Scientist: The surface this antibody Fv covers on a bacterial Rieske domain-containing protein is mostly loops, several bearing prolines, alongside some strand residues.

The target is: MTEEFIQVADITDIEINQSQSVSIEEVDILICNTDSGFFAVEDKCSHADIPLCGGQIVGNYITCPVHGAVFDLTDGSVQSPPAFEDLITFEIKIEGTSISVKKPF

The starting binder is: VH: EVQLVQSGAEVKKPGSSVKVSCKASGGTLSGYSISWVRQAPGQGLEWMGVIYPDFGYINYAQKFQGRVTITADESTSTAYMELSSLRSEDTAVYYCARDNYQGRDGPYWGQGTLVTVSS VL: NFMLTQPHSVSESPGKTVTISCTRSSGSGPLLNVQWYQQRPGSAPTTVIYEDNKRPSGVPDRFSGSIDSSSNSASLTISGLKTEDEADYYCQSLDISTQRWVFGGGTKLTVL

Backbone model:
């Protein structure tokens, strides 16, 4: 099984505590710039099929902009109701200013 | 809009229990959480616990663990908080607060229920 | 453990601006998911800010909320103060390690 990374974003386009939604093969991925670096999670709140893009980022945490569930961006773990399932996370690689995400199967 | 109507004031003896109700009049508990918060005379707000009826999720403040039971009856759109082994320091106004996690507009508070524990 | 500290009281004149602080003590995690409640004497609390900086319907835009991550603090700002703003104000945050609410001690706002 070969590991393939797809370039999806540029670090200069995403300010700290901001995020950018990108798509790979109909999977929406949220690229988040945090105090601890860049993370990639599924751009979908696990409580409902609603984008996380635009949610507030504080430290390593994102708050769903619609229903207020909190997730840890480092591992996707759910931190509060009304969500009860973790987010899917994606492996990220940064080369120069390019952000690439490992292609999901 | 839906009103949260709580049960009336109660006077209780130490060692007894109290059960306060909170009815979403003209509404539902589905899509909402219900928190219970109390306020002793002249004091601040103190969180007691929460229920998410749709998920069967309940969480209690550490201070009340073992003495408080929070339940909900979706068929009557009513939440309940029962506090056992009452002491004089449990004299307070007890509030329910309902939070819409589907359409979000922040917690909406009931009118409060005075519980007096007299020796 | 996790506590929210507010000033006991603040005062300001009608038409002016007041800011009420809410500072998280030492503990796990950041200050986030902050609500602000107004409680007039003899009344139930009402929500004036939720999720850090959002206003419920019917709350005038002279009420605003903010968070400062670097100082682990939140602020409620009330501009154009009116005598009807005289009340107790409570901040509340979520302790993500326990999924429990934490309240600040409350601030009495006097409008002179």
């Amino acid at each position: 099984m070969t590991e393939e990374f797809i370039q999806v974003a540029d670090i200069t386009d995403i300010e700290i505590n901001q995020s950018q939604s990108v798509s790979i093969e109909e999977v929406d991925i949220l690229i988040c710039n945090t105090d601890s670096g860049f993370f990639a999670v599924e751009d979908k709140c696990s409580h409902a099929d609603i984008p996380l893009c635009g949610g507030q980022i504080v430290g390593n945490y994102i708050t769903c902009p619609v229903h207020g569930a909190v997730f840890d961006l480092t591992d996707g773990s759910v931190q509060s109701p009304p969500a009860f399932e973790d987010l899917i996370t994606f492996e990220i690689k940064i080369e120069g200013t390019s952000i690439s995400v490992k292609k999901p199967f | 809009e839906v009103q949260l109507v709580q049960s009336g004031a109660e006077v209780k003896k130490p060692g007894s229990s109290v059960k306060v109700s909170c009815k979403a009049s003209g509404g539902t508990l589905s899509g909402y959480s219900i928190s219970w918060v109390r306020q002793a005379p002249g004091q601040g707000l103190e969180w007691m616990g929460v229920i998410y009826p749709d998920f069967g999720y309940i969480n209690y403040a550490q201070k009340f663990q073992g003495r408080v039971t929070i339940t909900a009856d979706e068929s009557t759109s009513t939440a309940y908080m029962e506090l056992s082994s009452l002491r004089s320091e449990d004299t307070a106004v007890y509030y329910c607060a309902r939070d819409n996690y589907q359409g979000r507009d922040g917690p909406y508070w009931g009118q409060g229920t005075l519980v007096t524990v007299s020796s | 453990n996790f506590m929210l500290t507010q000033p006991h009281s603040v005062s300001e004149s009608p038409g002016k601006t007041v800011t009420i602080s809410c500072t998280r003590s030492s503990g796990s995690g950041p200050l986030l998911n902050v609500q602000w409640y107004q409680q007039r004497p003899g009344s139930a609390p009402t929500t004036v800010i939720y999720e850090d900086n959002k206003r419920p319907s019917g709350v005038p835009d002279r009420f605003s909320g903010s968070i400062d991550s670097s100082s682990n603090s939140a602020s409620l700002t009330i501009s154009g103060l009116k005598t009807e703003d005289e009340a107790d104000y409570y901040c509340q945050s979520l302790d993500i390690s326990t999924q429990r609410w934490v309240f600040g001690g409350g601030t009495k706002l006097t409008v002179l």

Colleague: All structures and effects on binding here come from computational prediction, not laboratory measurement. H: and L: mark the binder's heavy and light chains, target residues carry no prefix, and numbering runs sequentially along each chain. The template is the best design so far.

Scientist: L:Leu32 rests against Tyr61, and L:Asp52 against Gln56. Does binding survive L:Leu32Arg with L:Asp52Leu intact?

Colleague: No, predicted binding weakens sharply, and no reliable pose emerges. Putting charge at a hydrophobic contact and a hydrophobe at a polar one may mismatch both.

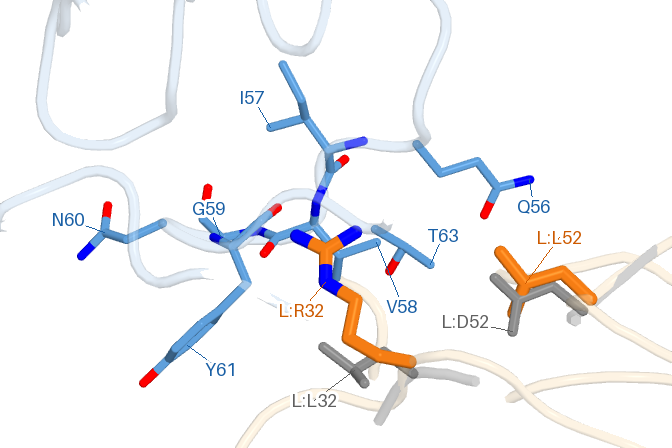
L:Leu32Arg and L:Asp52Leu overlaid on the template's pose near Gln56 and Tyr61, with old side chains gray, new ones orange and target residues blue. Only one of the repeated predictions is pictured each time, with dashes for its possible hydrogen bonds; the discussion ignores those that don't recur across predictions.

Scientist: H:Tyr52 lies against Pro81 and Pro82, while H:Arg104 grazes Val66. Is H:Tyr52Gly with H:Arg104Met an improvement?

Colleague: No, a large predicted regression, without a dependable pose. Aromatic rings stack well on prolines, so losing one plausibly contributes.

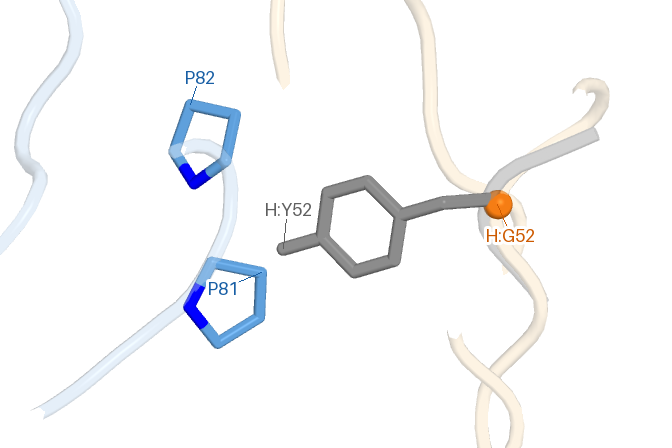
H:Tyr52Gly overlaid on the template's pose beside Pro81 and Pro82.

Scientist: L:Gln99 touches Gln79, Ser80 and Pro81 and hydrogen-bonds to Gln79's backbone. What is the expected effect of L:Gln99Lys, plus L:Leu32Ile beside Tyr61?

Colleague: They are expected to enhance binding, and this becomes the template. L:Ile32 reaches Val70 as well as Tyr61, perhaps fitting that hydrophobic patch better, and L:Lys99 hydrogen-bonds to Gln79. Elsewhere, H:Phe55 gains His47 and L:Asn33 bonds to Gly68's backbone.

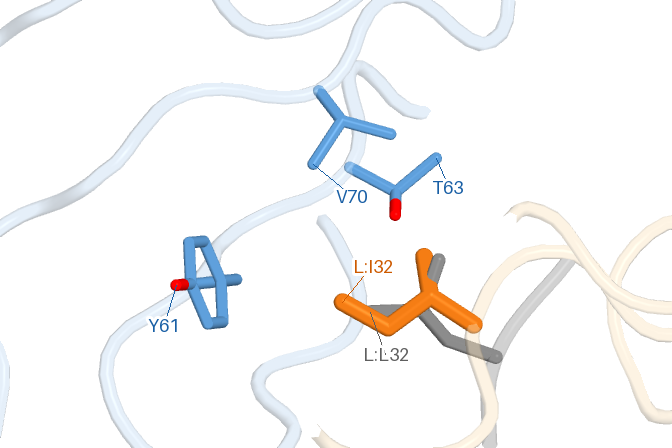
L:Leu32Ile with Tyr61, Thr63 and Val70.

Scientist: L:Asp52 now hydrogen-bonds to Gln56, and L:Lys99 to Gln79. What happens to affinity with L:Asp52Asn and L:Lys99Arg?

Colleague: Predicted affinity rises, and both carry forward. L:Arg99 bonds to the backbones of Val78 and Gln79. L:Asn52 bonds to Gln56, joined by L:Asn53 and the L:Glu51 backbone. The richer hydrogen bonding may explain the gain.

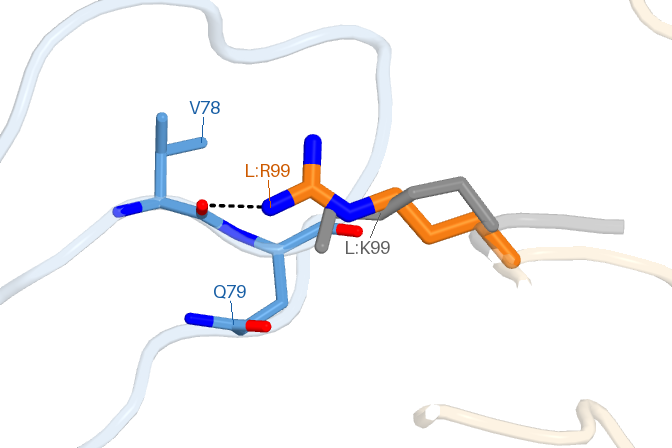
L:Lys99Arg with Val78 and Gln79.

Scientist: H:Tyr57 covers Pro81 and Phe84, and H:Arg104 leans on Val66 and His67. Does binding survive H:Tyr57Leu with H:Arg104Trp?

Colleague: No, modelled binding weakens greatly, and the binder's placement is uncertain. The lost ring at H:57 or the rigid bulk at H:104 could be responsible.

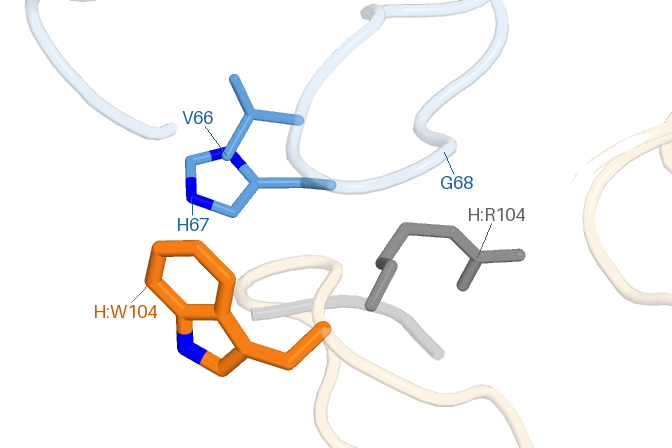
H:Arg104Trp with Val66, His67 and Gly68.

Scientist: H:Tyr101 sits on Pro82, and L:Asn53 bonds to Gln56. Does H:Tyr101Arg with L:Asn53Asp improve binding?

Colleague: No, the prediction is a large regression. H:Arg101 only skims Val66, His67 and Gly68, and L:Asp53 loses the hydrogen bond. H:Arg104 and L:Ile32 also shed contacts, suggesting that both chains loosen.

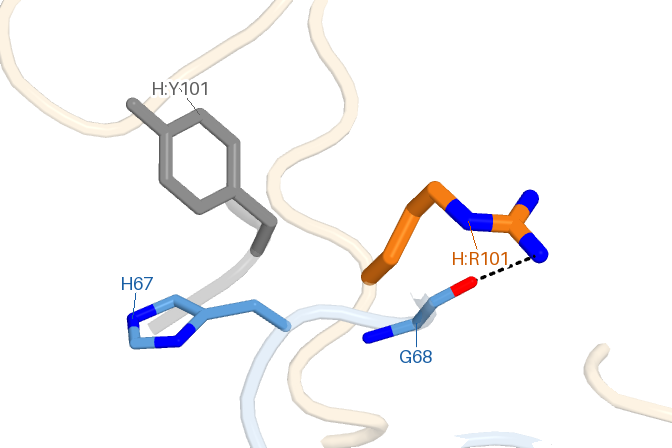
H:Tyr101Arg near His67 and Gly68, with the template overlaid on the variant's pose.

Scientist: H:Tyr52 contacts Pro81, and H:Gln102 contacts His67. In short, what should H:Tyr52Ser with H:Gln102Thr do?

Colleague: They are expected to diminish binding severely, leaving no trustworthy pose. Serine, like glycine, is probably too small to cover the proline, though H:Thr102 may share the blame.

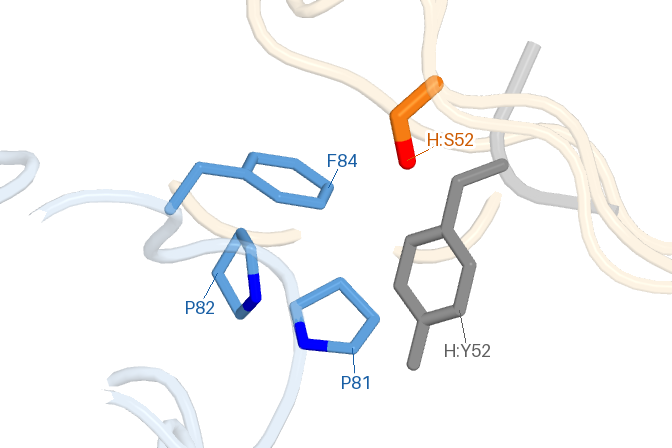
H:Tyr52Ser with Pro81, Pro82 and Phe84.

Scientist: H:Phe55 nestles among His47, Pro82 and Phe84. What happens to affinity with H:Phe55Met, plus L:Asn53Trp at the Gln56 hydrogen bond?

Colleague: Computed affinity falls. Methionine keeps Pro82 and Phe84 but misses His47, and tryptophan touches Gln56 without bonding. Either loss could matter.

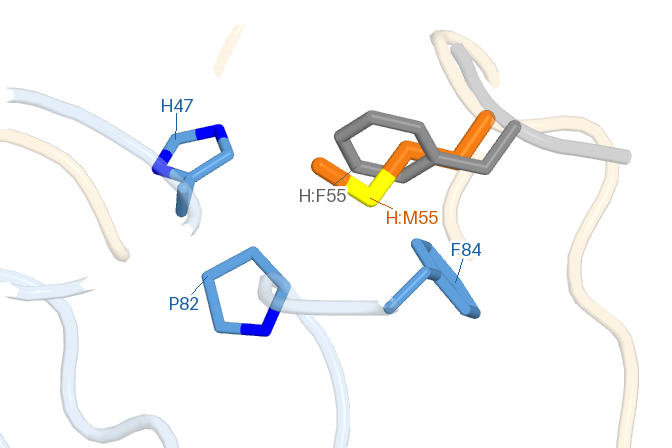
H:Phe55Met with His47, Pro82 and Phe84.

Scientist: L:Ile32 meets Val58, Tyr61 and Val70, and the L:Glu51 backbone bonds to Gln56. Does binding withstand L:Ile32Tyr with L:Glu51Arg?

Colleague: No, it is predicted to weaken drastically, with no settled pose. Tyrosine may crowd the hydrophobic patch, or the charge reversal may disturb its surroundings.

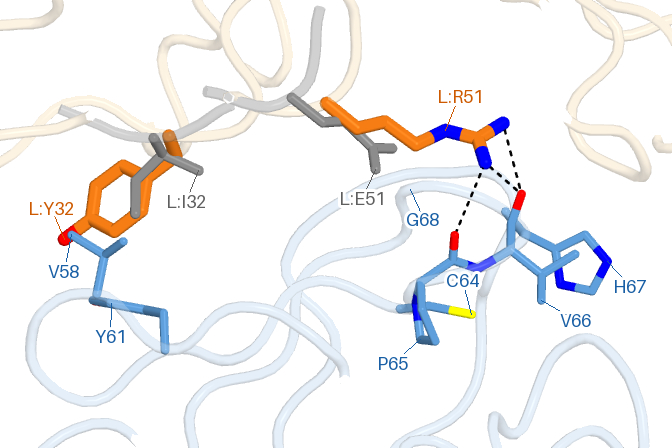
L:Glu51Arg and L:Ile32Tyr with Val58, Tyr61 and Cys64 through Gly68.

Scientist: H:Phe55 touches His47 and Pro82, H:Tyr57 touches Pro81, and both meet Phe84. Is H:Phe55Leu with H:Tyr57Leu an improvement?

Colleague: No, a large computed regression. The leucines keep all those partners except His47, so contacts alone hardly explain its size. Flat rings may fit here more closely than branched chains.

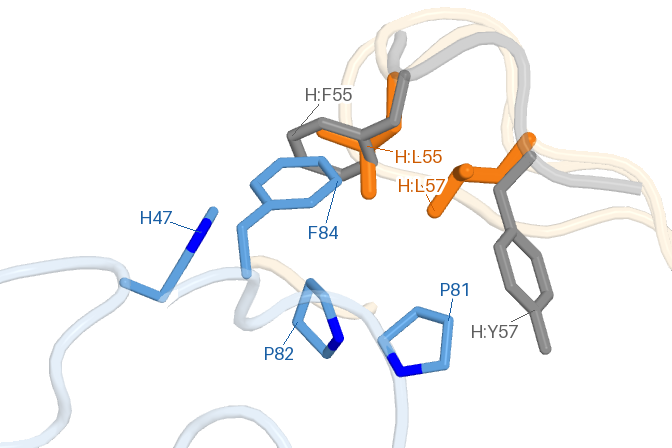
H:Phe55Leu and H:Tyr57Leu with His47, Pro81, Pro82 and Phe84.

Scientist: L:Ile96 contacts Tyr61 and Gln79, and L:Arg99 bonds to the Val78 and Gln79 backbones. What is expected of L:Ile96Val with L:Arg99Lys?

Colleague: They are expected to enhance binding, and both enter the template. Valine keeps Tyr61, lysine touches Gln79 without those bonds, and L:Leu94 gains Val70. Smaller side chains might let the loop settle, but the contacts give no clear explanation.

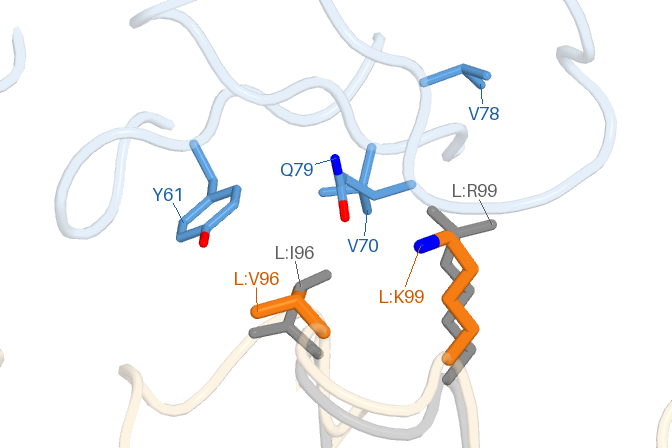
L:Ile96Val and L:Arg99Lys with Tyr61, Val70, Val78 and Gln79.

Scientist: H:Tyr101 covers Pro82, while H:Arg104 lies along Val66 and His67, bonding to Val66's backbone. How does affinity respond to H:Tyr101His with H:Arg104Ile?

Colleague: Predicted affinity falls steeply. Histidine merely brushes His47, Val66 and His67, and isoleucine makes no lasting contact, so this heavy-chain loop apparently loses its hold.

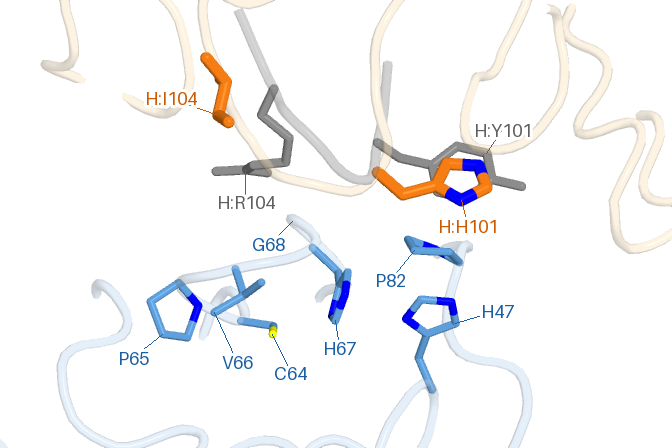
H:Tyr101His and H:Arg104Ile with His47, Val66, His67 and Pro82.

Scientist: H:Gln102 lightly touches Val66 and His67. Does binding stay intact with H:Gln102Leu, plus H:Tyr101Arg at the Pro82 contact?

Colleague: No, modelled binding weakens. Leucine settles on His67, but H:Arg104 loses that contact and H:Arg101 misses Pro82. The new packing probably cannot repay those losses.

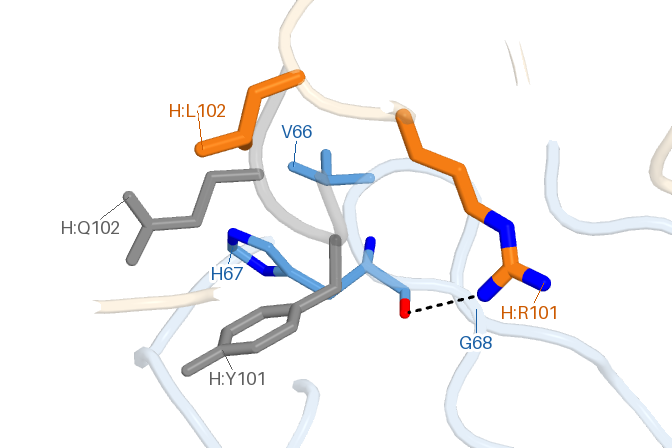
H:Tyr101Arg and H:Gln102Leu near Val66, His67 and Gly68, with the template overlaid on the variant's pose.

Scientist: L:Leu31 just reaches Val58, and L:Lys54 grazes Gln56 and Pro65. Does L:Leu31Gln with L:Lys54Asp represent an improvement?

Colleague: No, a large predicted regression. Both positions remain peripheral, yet L:Asn33 loses its Gly68 bond and L:Leu94 leaves Val70, so the harm may be indirect.

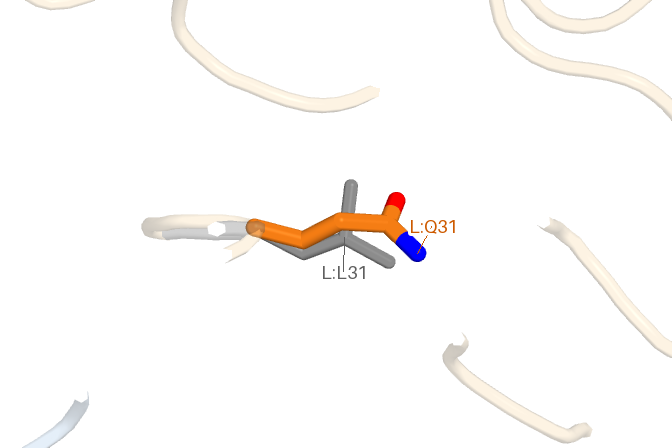
L:Leu31Gln, with no target residue near enough to draw.

Scientist: With H:Tyr101 on Pro82 and the L:Glu51 backbone bonded to Gln56, what should H:Tyr101Gly and L:Glu51Ser do?

Colleague: They are expected to diminish binding greatly. Serine preserves the backbone bond, but glycine only brushes His67, and H:Arg104 loses its packing against Val66 and His67. The tyrosine may also brace its own loop.

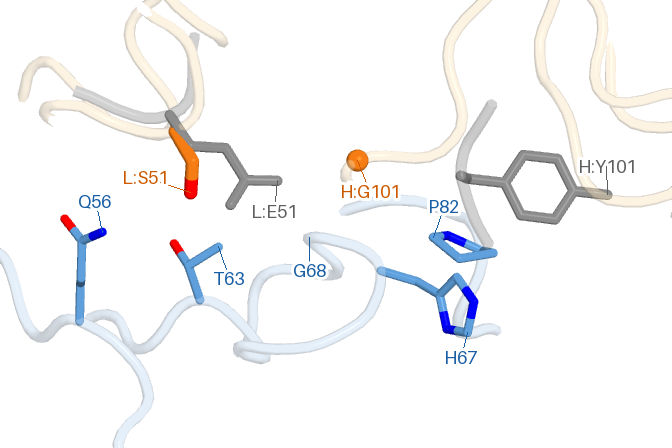
L:Glu51Ser and H:Tyr101Gly with Gln56, His67 and Pro82.

Scientist: L:Asn33 hydrogen-bonds to Thr63 and Gly68's backbone, and L:Lys99 rests on Gln79. What happens to affinity with L:Asn33His and L:Lys99Trp?

Colleague: Computed affinity falls, although tryptophan spreads from Val78 to Pro81, reaches Phe84 and bonds to Gln79's backbone. Histidine keeps the Gly68 bond but not the Thr63 one, and L:Ile32 loses Val70. Those losses may outweigh the wider coverage.

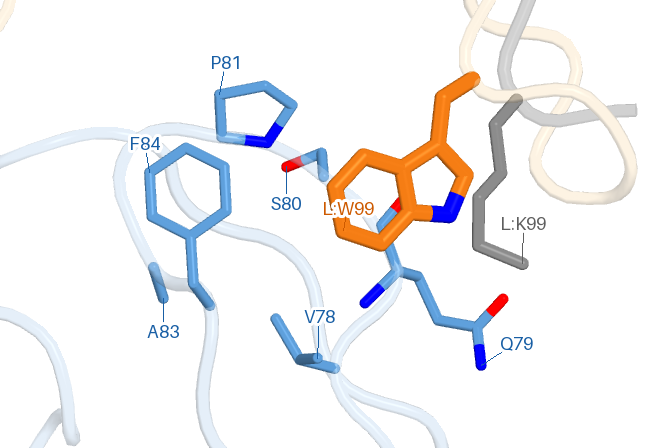
L:Lys99Trp with Val78 through Pro81 and Phe84.

Scientist: H:Gly31 has no stable target contact, while H:Phe55 meets His47, Pro82 and Phe84. Does binding survive H:Gly31Asp with H:Phe55Tyr?

Colleague: Yes, predicted binding is about the same, so the template stays. H:Asp31 remains unengaged, while tyrosine keeps Pro82 and Phe84 and hydrogen-bonds to His47. H:Gln102 and H:Arg104 rearrange their contacts. Retaining the ring probably preserves the fit.

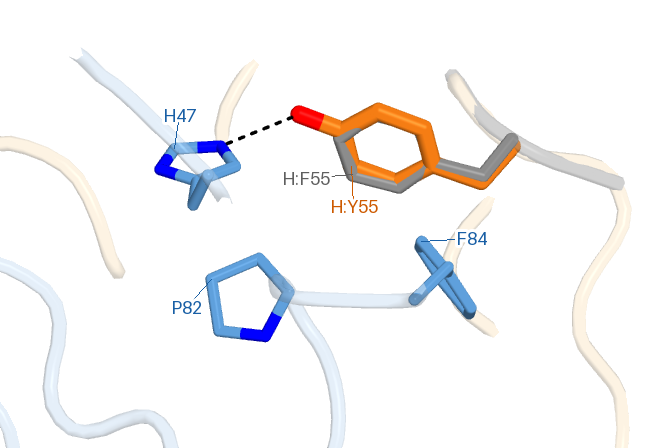
H:Phe55Tyr with His47, Pro82 and Phe84.

Scientist: Which design is best overall?

Colleague: The one carrying L:Leu32Ile, L:Asp52Asn, L:Ile96Val and L:Gln99Lys. It is predicted to bind far better than the start, with a confidently modelled interface.

Its sequence is: VH: EVQLVQSGAEVKKPGSSVKVSCKASGGTLSGYSISWVRQAPGQGLEWMGVIYPDFGYINYAQKFQGRVTITADESTSTAYMELSSLRSEDTAVYYCARDNYQGRDGPYWGQGTLVTVSS VL: NFMLTQPHSVSESPGKTVTISCTRSSGSGPLINVQWYQQRPGSAPTTVIYENNKRPSGVPDRFSGSIDSSSNSASLTISGLKTEDEADYYCQSLDVSTKRWVFGGGTKLTVL

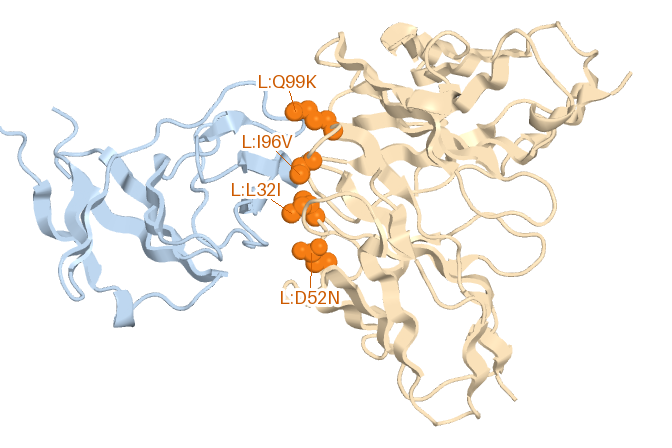
The whole final complex, target pale blue and binder pale orange, with side chains that differ from the start as orange spheres.

Scientist: What does this target want from a binder?

Colleague: The substitutions come in pairs, so individual preferences are inferences. The predictions favor aromatic rings at H:52, H:55, H:57 and H:101 around Pro81, Pro82 and Phe84, with H:55 also reaching His47, and H:Arg104 along Val66 and His67.

On the light chain, they favor compact hydrophobes at L:32 and L:96 against Tyr61, neutral hydrogen-bonding side chains at L:52 and L:53 for Gln56, L:Asn33 for Thr63 and Gly68, and lysine or arginine at L:99 beside Gln79. They disfavor replacing the heavy-chain rings with small, aliphatic or basic residues, enlarging L:32, and assuming that peripheral positions such as L:31 and L:54 are free to change.